# Mutating a minibinder against the CheY-P phosphatase CheX

The target is CheX from Planctomycetota, possibly a single domain of it: MSATFVQPTSDVMVAVINPLLGSVVETFNTMLGSKARRGALELRGIDAEPYEISALIALSGGTKGVICLSFDRLTALEIGARLLGGSNWKLTPAVLDAVGEIANVVAGSAKSKLEMGLNMGLPAIVRRENFCIRFPSGSDPMRLHFDSDIGPFFVDFGFVVSGL

The starting minibinder is: MFRRTEVKRSKRTGAILIVVEAAIPEGISVKVRHIPNPPEGVDDIEALLGQVEQEIEVVFKNAEDAREFAERNLRRLQ

The predicted pose of the binder on its target:
Amino acid sequence: MSATFVQPTSDVMVAVINPLLGSVVETFNTMLGSKARRGALELRGIDAEPYEISALIALSGGTKGVICLSFDRLTALEIGARLLGGSNWKLTPAVLDAVGEIANVVAGSAKSKLEMGLNMGLPAIVRRENFCIRFPSGSDPMRLHFDSDIGPFFVDFGFVVSGL
Amino acid sequence: MFRRTEVKRSKRTGAILIVVEAAIPEGISVKVRHIPNPPEGVDDIEALLGQVEQEIEVVFKNAEDAREFAERNLRRLQ
């Protein structure tokens, strides 16, 4: 056990998840003109595979953890097309930066909706499926699925909070 | 044992990114450490590590993917 961090209670978990949900939906609507709808919430297994393009955001302040937004190739290409204009059929650095920008806005919007002292870091972009995210010990990571008119994605998250 | 540490300071904001790429039994670990408001005049790595606010660790199965991830994070810091 970390000397200063413990597993969040269900109430704390909900207090983080609901603003995150709202932020994802709002960002997809305002930046992409896309309707995103939440789907299943499940425990993220140790061997859970990401989609091809992922954006990782560190949590700090009163928390320690990671949020990961993960998009399949076609969804990521459509994000690029809507943000950059035109038709982008390749995962160029510009398309990857566009995914990073979506993640950055999601994080900023979520932070503005939270009532707890929580900071989110710069998005880090991973291109590939065969990587492993190191979540904090005791965090019990979860996967929240989304559907959207531009394609499927999910949000993985795992965090611990300051102890009393 | 393989280890590479790269430090970049943003010219726009002054923030510091420390990226550590290291071989471990599970593959290649990349730790991305962010210091949004570093103290003035501190250049020593050990001192900077005490100022890290945020960290992400990702483990890759091959060195090429780890290198690409590390370089992308360094490039994205303006």

All structures and binding outcomes here come from a model, and none has been measured.

1. The mutation I56W alters binder strand 4, where the isoleucine rests against target L56, I57 and A58. The predicted effect is strongly negative, so the starting sequence remains the working design. Tryptophan reaches target A124 but loses I57, and contacts shift elsewhere, suggesting that the ring is too bulky here.

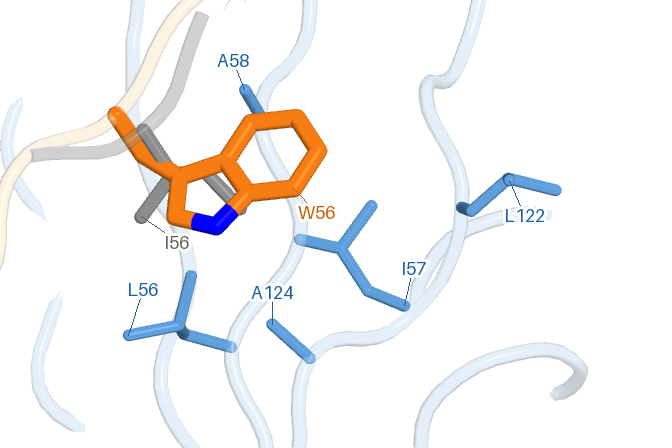
Binder I56W beside target L56, I57, A58 and A124, with the old side chain gray, the new one orange and target residues blue. Dashes in these pictures mark polar contacts in a single prediction; the description keeps to bonds found in a majority of the models.

2. This mutant combines Q54H on strand 4 with R76Y on helix 2. Binder Q54 touches target A58 and G121 and hydrogen-bonds to S60, while R76 meets target I125 and forms a salt bridge with D97. The pair is predicted to diminish binding and is dropped. Histidine keeps the glutamine's contacts and adds target N119 and M120; tyrosine switches to target E101 and P123. The lost salt bridge may be responsible, but neither mutation is tested alone.

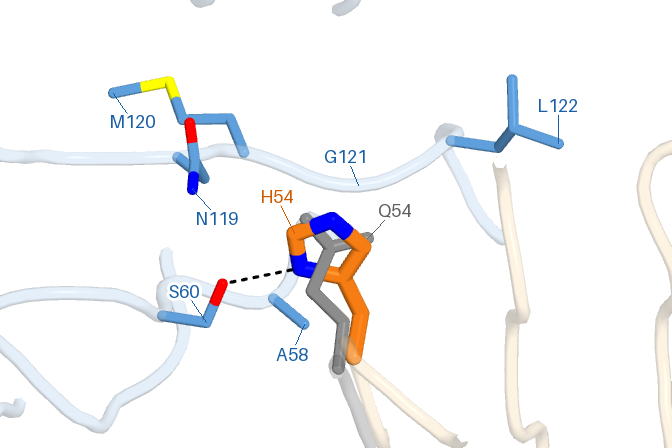
Binder Q54H with target A58, S60 and N119 to L122.

3. E53A removes a strand 4 carboxylate that hydrogen-bonds to target N119. The mutant is expected to be a weaker binder and is set aside. Alanine only grazes target S60, and a new bond from binder R76 to the target P123 backbone apparently cannot make up for the glutamate.

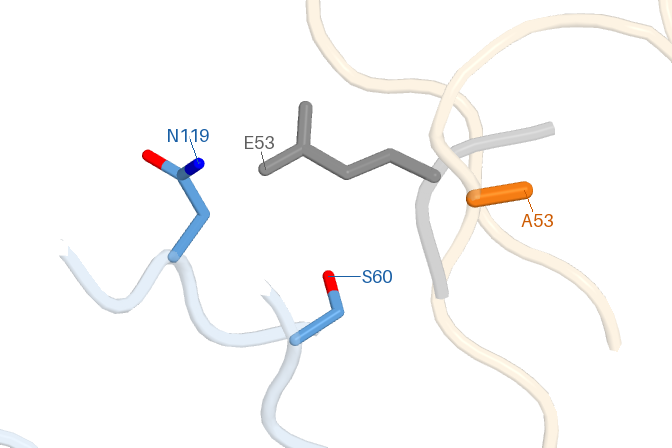
Binder E53A with target S60 and N119.

4. On strand 3, H34E replaces a histidine that leans on target L122. The predicted effect is negative, and histidine stays. Glutamate hydrogen-bonds to the L122 backbone, but the ring's packing disappears, as does binder E53's bond to target N119. A charge may be a poor substitute for a ring beside leucine.

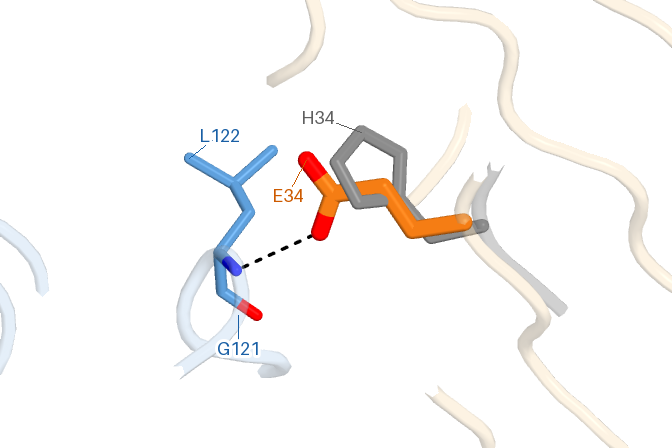
Binder H34E with target G121 and L122.

5. I24M changes a loop residue that brushes target R134, and F60D changes a strand 4 ring lying against target V126 and F131. Together they are predicted to diminish binding greatly, and neither is kept. The model finds no reliable placement for this mutant, so its contacts are unknown. Putting a charge on a hydrophobic patch is the likely cost, although I24M may contribute.

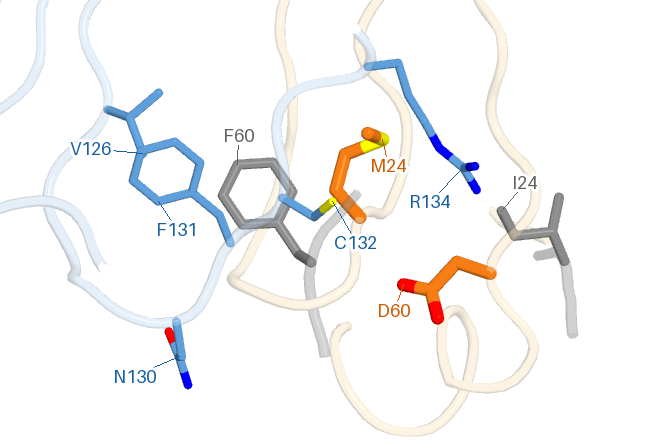
Binder F60D and I24M, overlaid on the working design's pose, with target V126, F131, C132 and R134.

6. F69W enlarges the helix 2 ring that covers target A124, I125 and V126. A weaker binder is expected, so F69 remains. Tryptophan trades packing against I125 for a bond to its backbone, while binder H34, Q54 and R72 lose packing contacts. The larger ring probably disturbs how the binder sits.

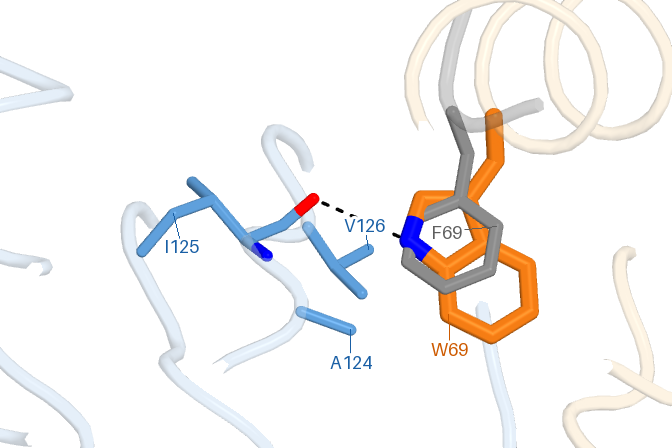
Binder F69W with target A124, I125 and V126.

7. E53N puts a shorter, neutral amide in place of the glutamate bonded to target N119. It is predicted to diminish binding and is discarded. Asparagine makes only glancing contact with target S60, and binder Q54 leaves target A58. Polarity alone seems insufficient.

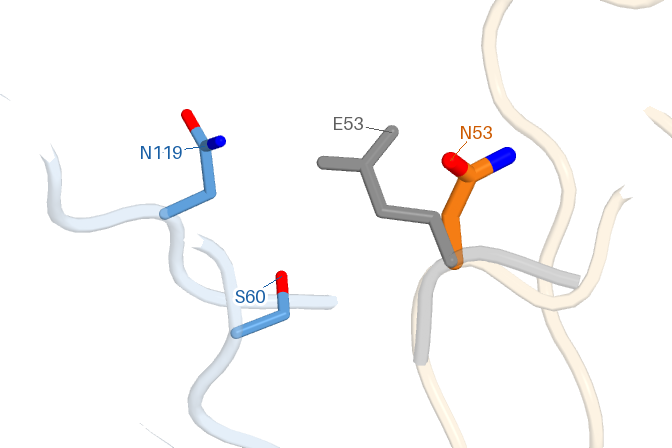
Binder E53N with target S60 and N119.

8. F69H places a smaller, polar ring where phenylalanine spans target A124 to V126. The predicted effect is strongly negative, leaving the working design unchanged. Histidine bonds to the target I125 backbone but loses the packing, and binder H34 and E53 lose their contacts too. Taken with F69W, this suggests that both the size and the hydrophobicity of phenylalanine matter.

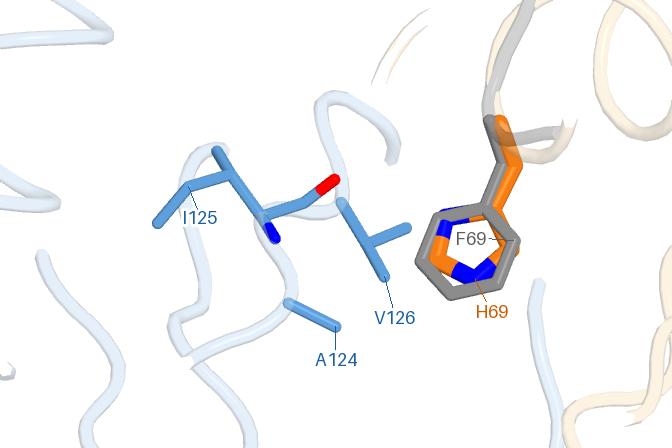
Binder F69H with target A124, I125 and V126.

9. E55P introduces proline into strand 4, at a position that scarcely reaches target A58. The predicted effect is neutral, and the mutation is not adopted. Proline has no lasting contact. Binder Q54 exchanges target A58 and S60 for K64 and P136, binder E53 releases target N119, and binder H34 bonds to the target L122 backbone. These gains and losses may cancel.

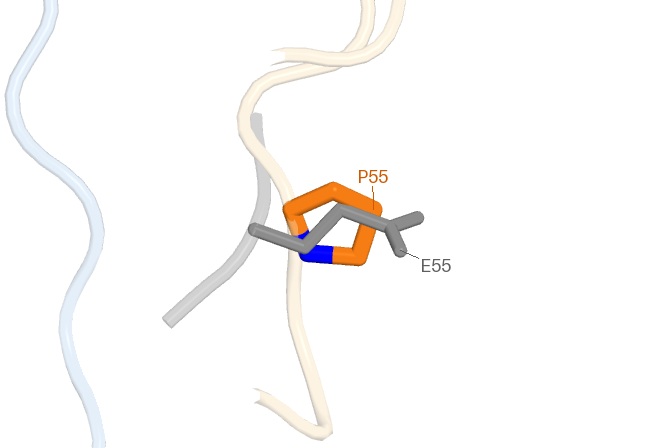
Binder E55P, with no target residue near enough to draw.

10. In helix 2, N73Y replaces an asparagine that touches target A124. The mutant is expected to be a weaker binder, so N73 stays. Tyrosine retains A124 and extends to target L122, bonding to its backbone. However, binder H34 loses L122 and binder R76 loses target I125, so the ring may gain its contacts at its neighbors' expense.

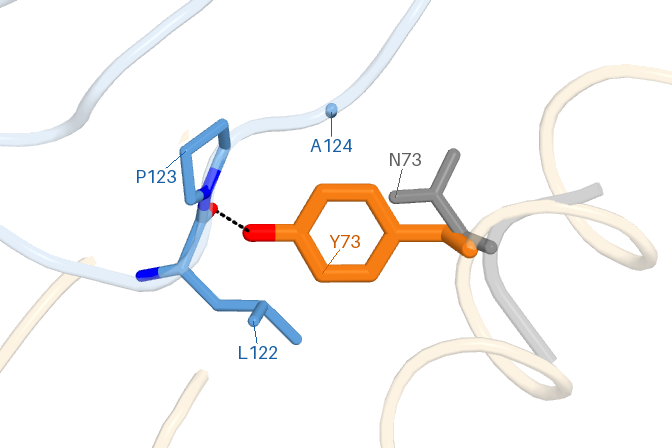
Binder N73Y with target L122, P123 and A124.

11. E53S offers a small hydroxyl in place of the carboxylate that bonds to target N119. The predicted effect is negative, and glutamate is retained. Like alanine and asparagine, serine merely skims target S60, and it is probably too short to reach N119.

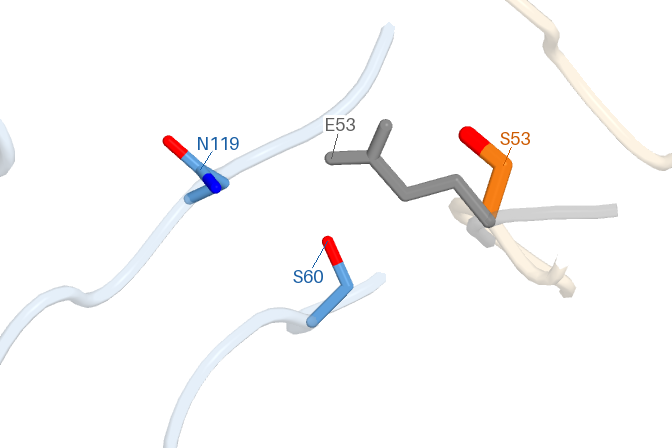
Binder E53S with target S60 and N119.

12. N62T alters a binder loop residue in marginal contact with target N130. Predicted binding is about the same, and the working design keeps N62. Threonine finds no stable partner, which suggests that this position contributes little.

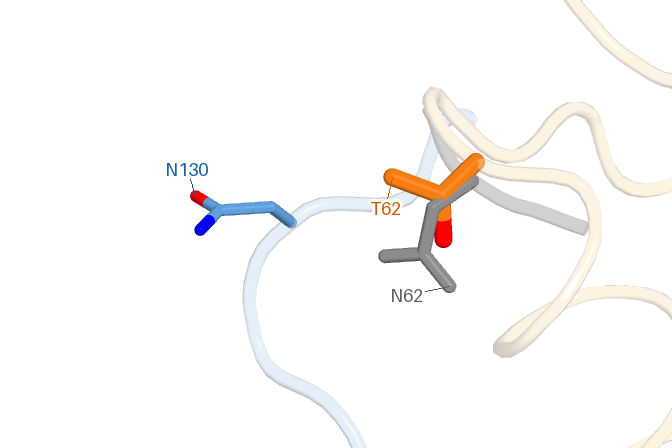
Binder N62T with target N130.

13. H34Q on strand 3 comes with V58L on strand 4. The histidine touches target L122, and the valine touches target F131. The pair is predicted to boost binding and becomes the working design. Glutamine lies against target G121 and L122 and bonds to the L122 backbone, while leucine reaches target L56, V126, F131 and I133. Binder N73 also gains a bond to the target I125 backbone. Fuller hydrophobic packing and the added hydrogen bonds could both help, and their shares cannot be separated.

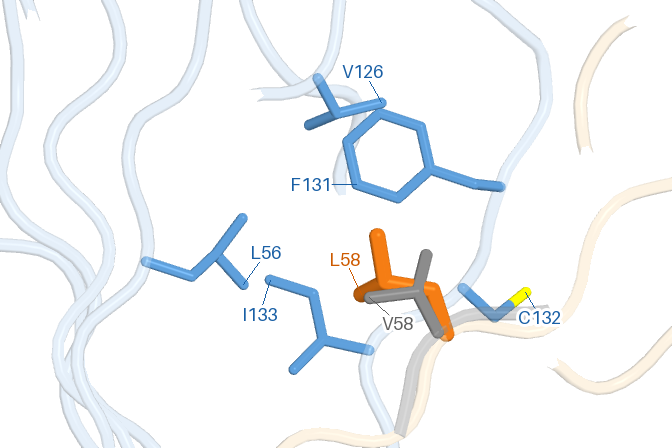
Binder V58L with target L56, V126, F131 and I133.

14. Q34R changes the glutamine at target G121 and L122, while I56V shortens the isoleucine over target L56, I57 and A58. A much weaker binder is expected, and both are rejected. Arginine keeps only the L122 packing, valine loses I57, and binder R72 and N73 also shed contacts. A lost backbone bond and looser packing are each plausible causes.

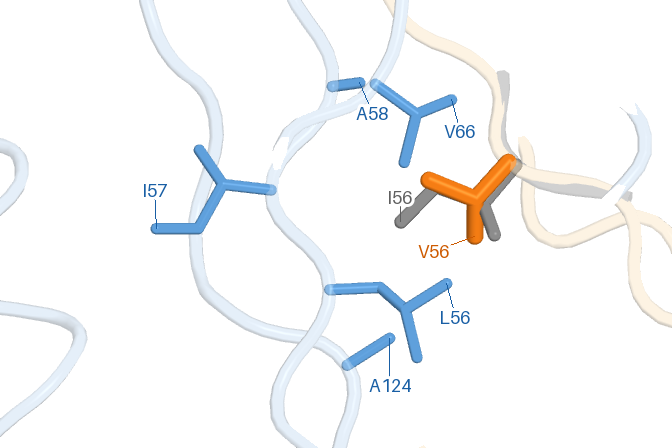
Binder I56V with target L56, I57 and A58.

15. L58A trims the leucine nestled among target L56, V126, F131 and I133, and D65E lengthens a helix 2 aspartate that currently sits beside the like-charged target E129. The predicted effect is strongly negative, so neither is carried forward. Glutamate forms a salt bridge with target R128, but alanine touches only F131, and binder R72 and N73 lose contacts. Emptying the hydrophobic pocket probably outweighs any electrostatic gain, although the mutations are not tested separately.

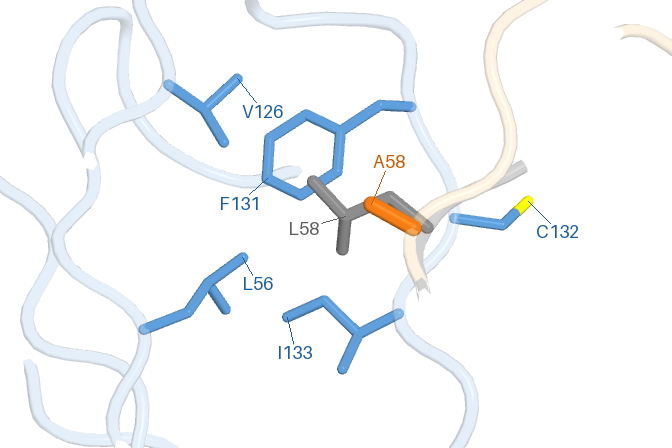
Binder L58A with target L56, V126, F131 and I133.

16. E53R reverses the charge of the residue bonded to target N119. This is predicted to diminish binding, and E53 again stays. Arginine is long, yet it misses N119 and hardly meets target S60. Across the replacements tried, glutamate's combination of reach and hydrogen-bond acceptors seems to be what counts.

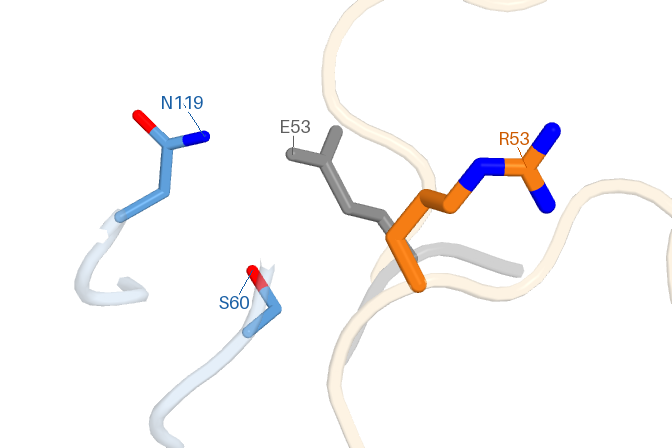
Binder E53R with target S60 and N119.

17. Q54F substitutes an aromatic ring for the strand 4 glutamine that contacts target A58, S60 and G121 and hydrogen-bonds to S60. The predicted effect is positive, and F54 joins the working design. The ring spreads across target A58, L59, S60, N119, M120 and G121, while binder E53 picks up a bond to S60. The gain likely comes from burying more surface without leaving that serine unpaired.

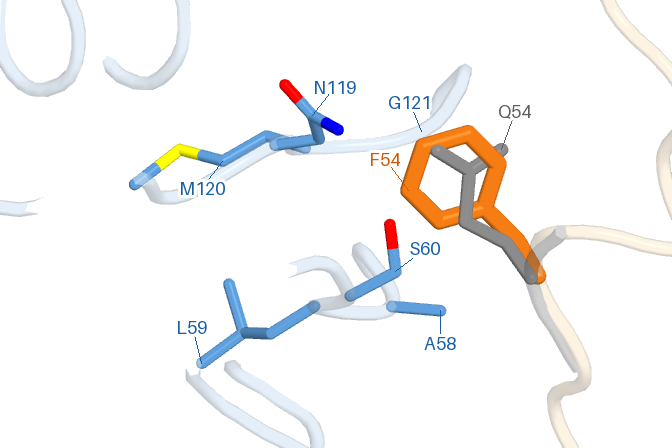
Binder Q54F with target A58 to S60 and N119 to G121.

18. E57R reverses a strand 4 charge that lies along target R134, forming a salt bridge as well as a backbone hydrogen bond. The predicted effect is neutral, and E57 is kept. Arginine preserves the backbone bond and packing, but the salt bridges from binder positions 57 and 26 to R134 vanish, and binder L58 loses target L56 and V126. Backbone pairing may matter more than charge here, though the contacts do not explain why these losses cost so little.

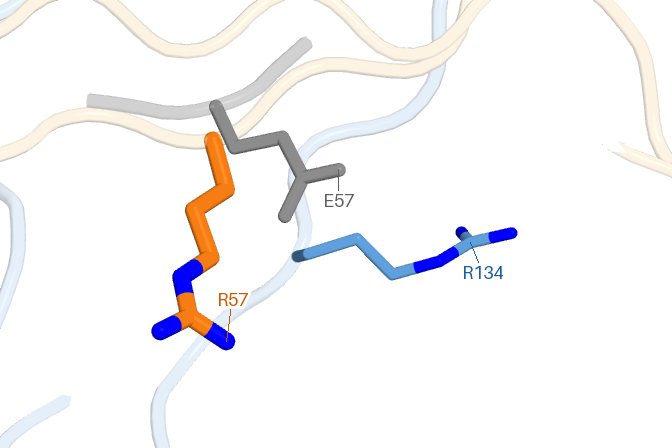
Binder E57R with target R134.

The best design overall carries H34Q, Q54F and V58L. It has a confidently modelled interface and is expected to be a much stronger binder than the starting sequence.

Its sequence is: MFRRTEVKRSKRTGAILIVVEAAIPEGISVKVRQIPNPPEGVDDIEALLGQVEFEIELVFKNAEDAREFAERNLRRLQ

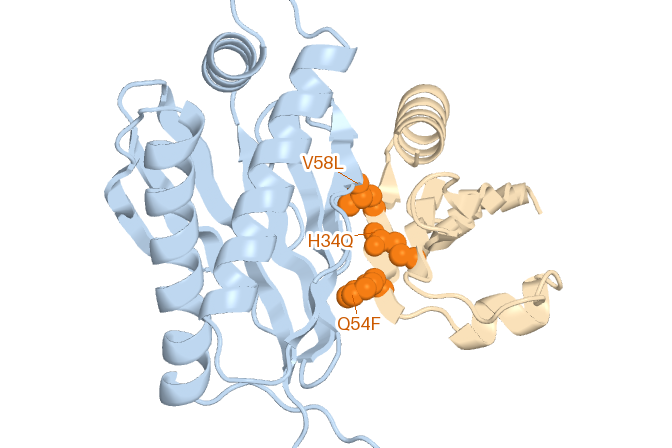
The final complex, with the target pale blue, the binder pale orange and the side chains changed by H34Q, Q54F and V58L as orange spheres.

The predictions favor a binder whose strand 4 pairs with the backbone of target R134 and C132 through positions 57 and 59, and presents a row of well-fitted hydrophobic side chains. Binder F54 covers the surface around target S60 and G121, I56 sits over target L56 to A58, and binder L58 and F60 meet the patch around target V126 and F131. On helix 2, phenylalanine suits position 69 best among the rings tried.

Around this core, the favored design uses glutamate at 53 for target S60 and N119, glutamine at 34 and asparagine at 73 for the target backbone, and arginine at 76 for target D97. Binder positions 55, 57 and 62 tolerate the changes tried. The predictions argue against oversized rings at 56, 69 and 73, histidine at 69, glutamate at 34 and replacing E53. On the evidence of paired mutations, they also discourage shrinking 56 or 58 and placing a charge at 60.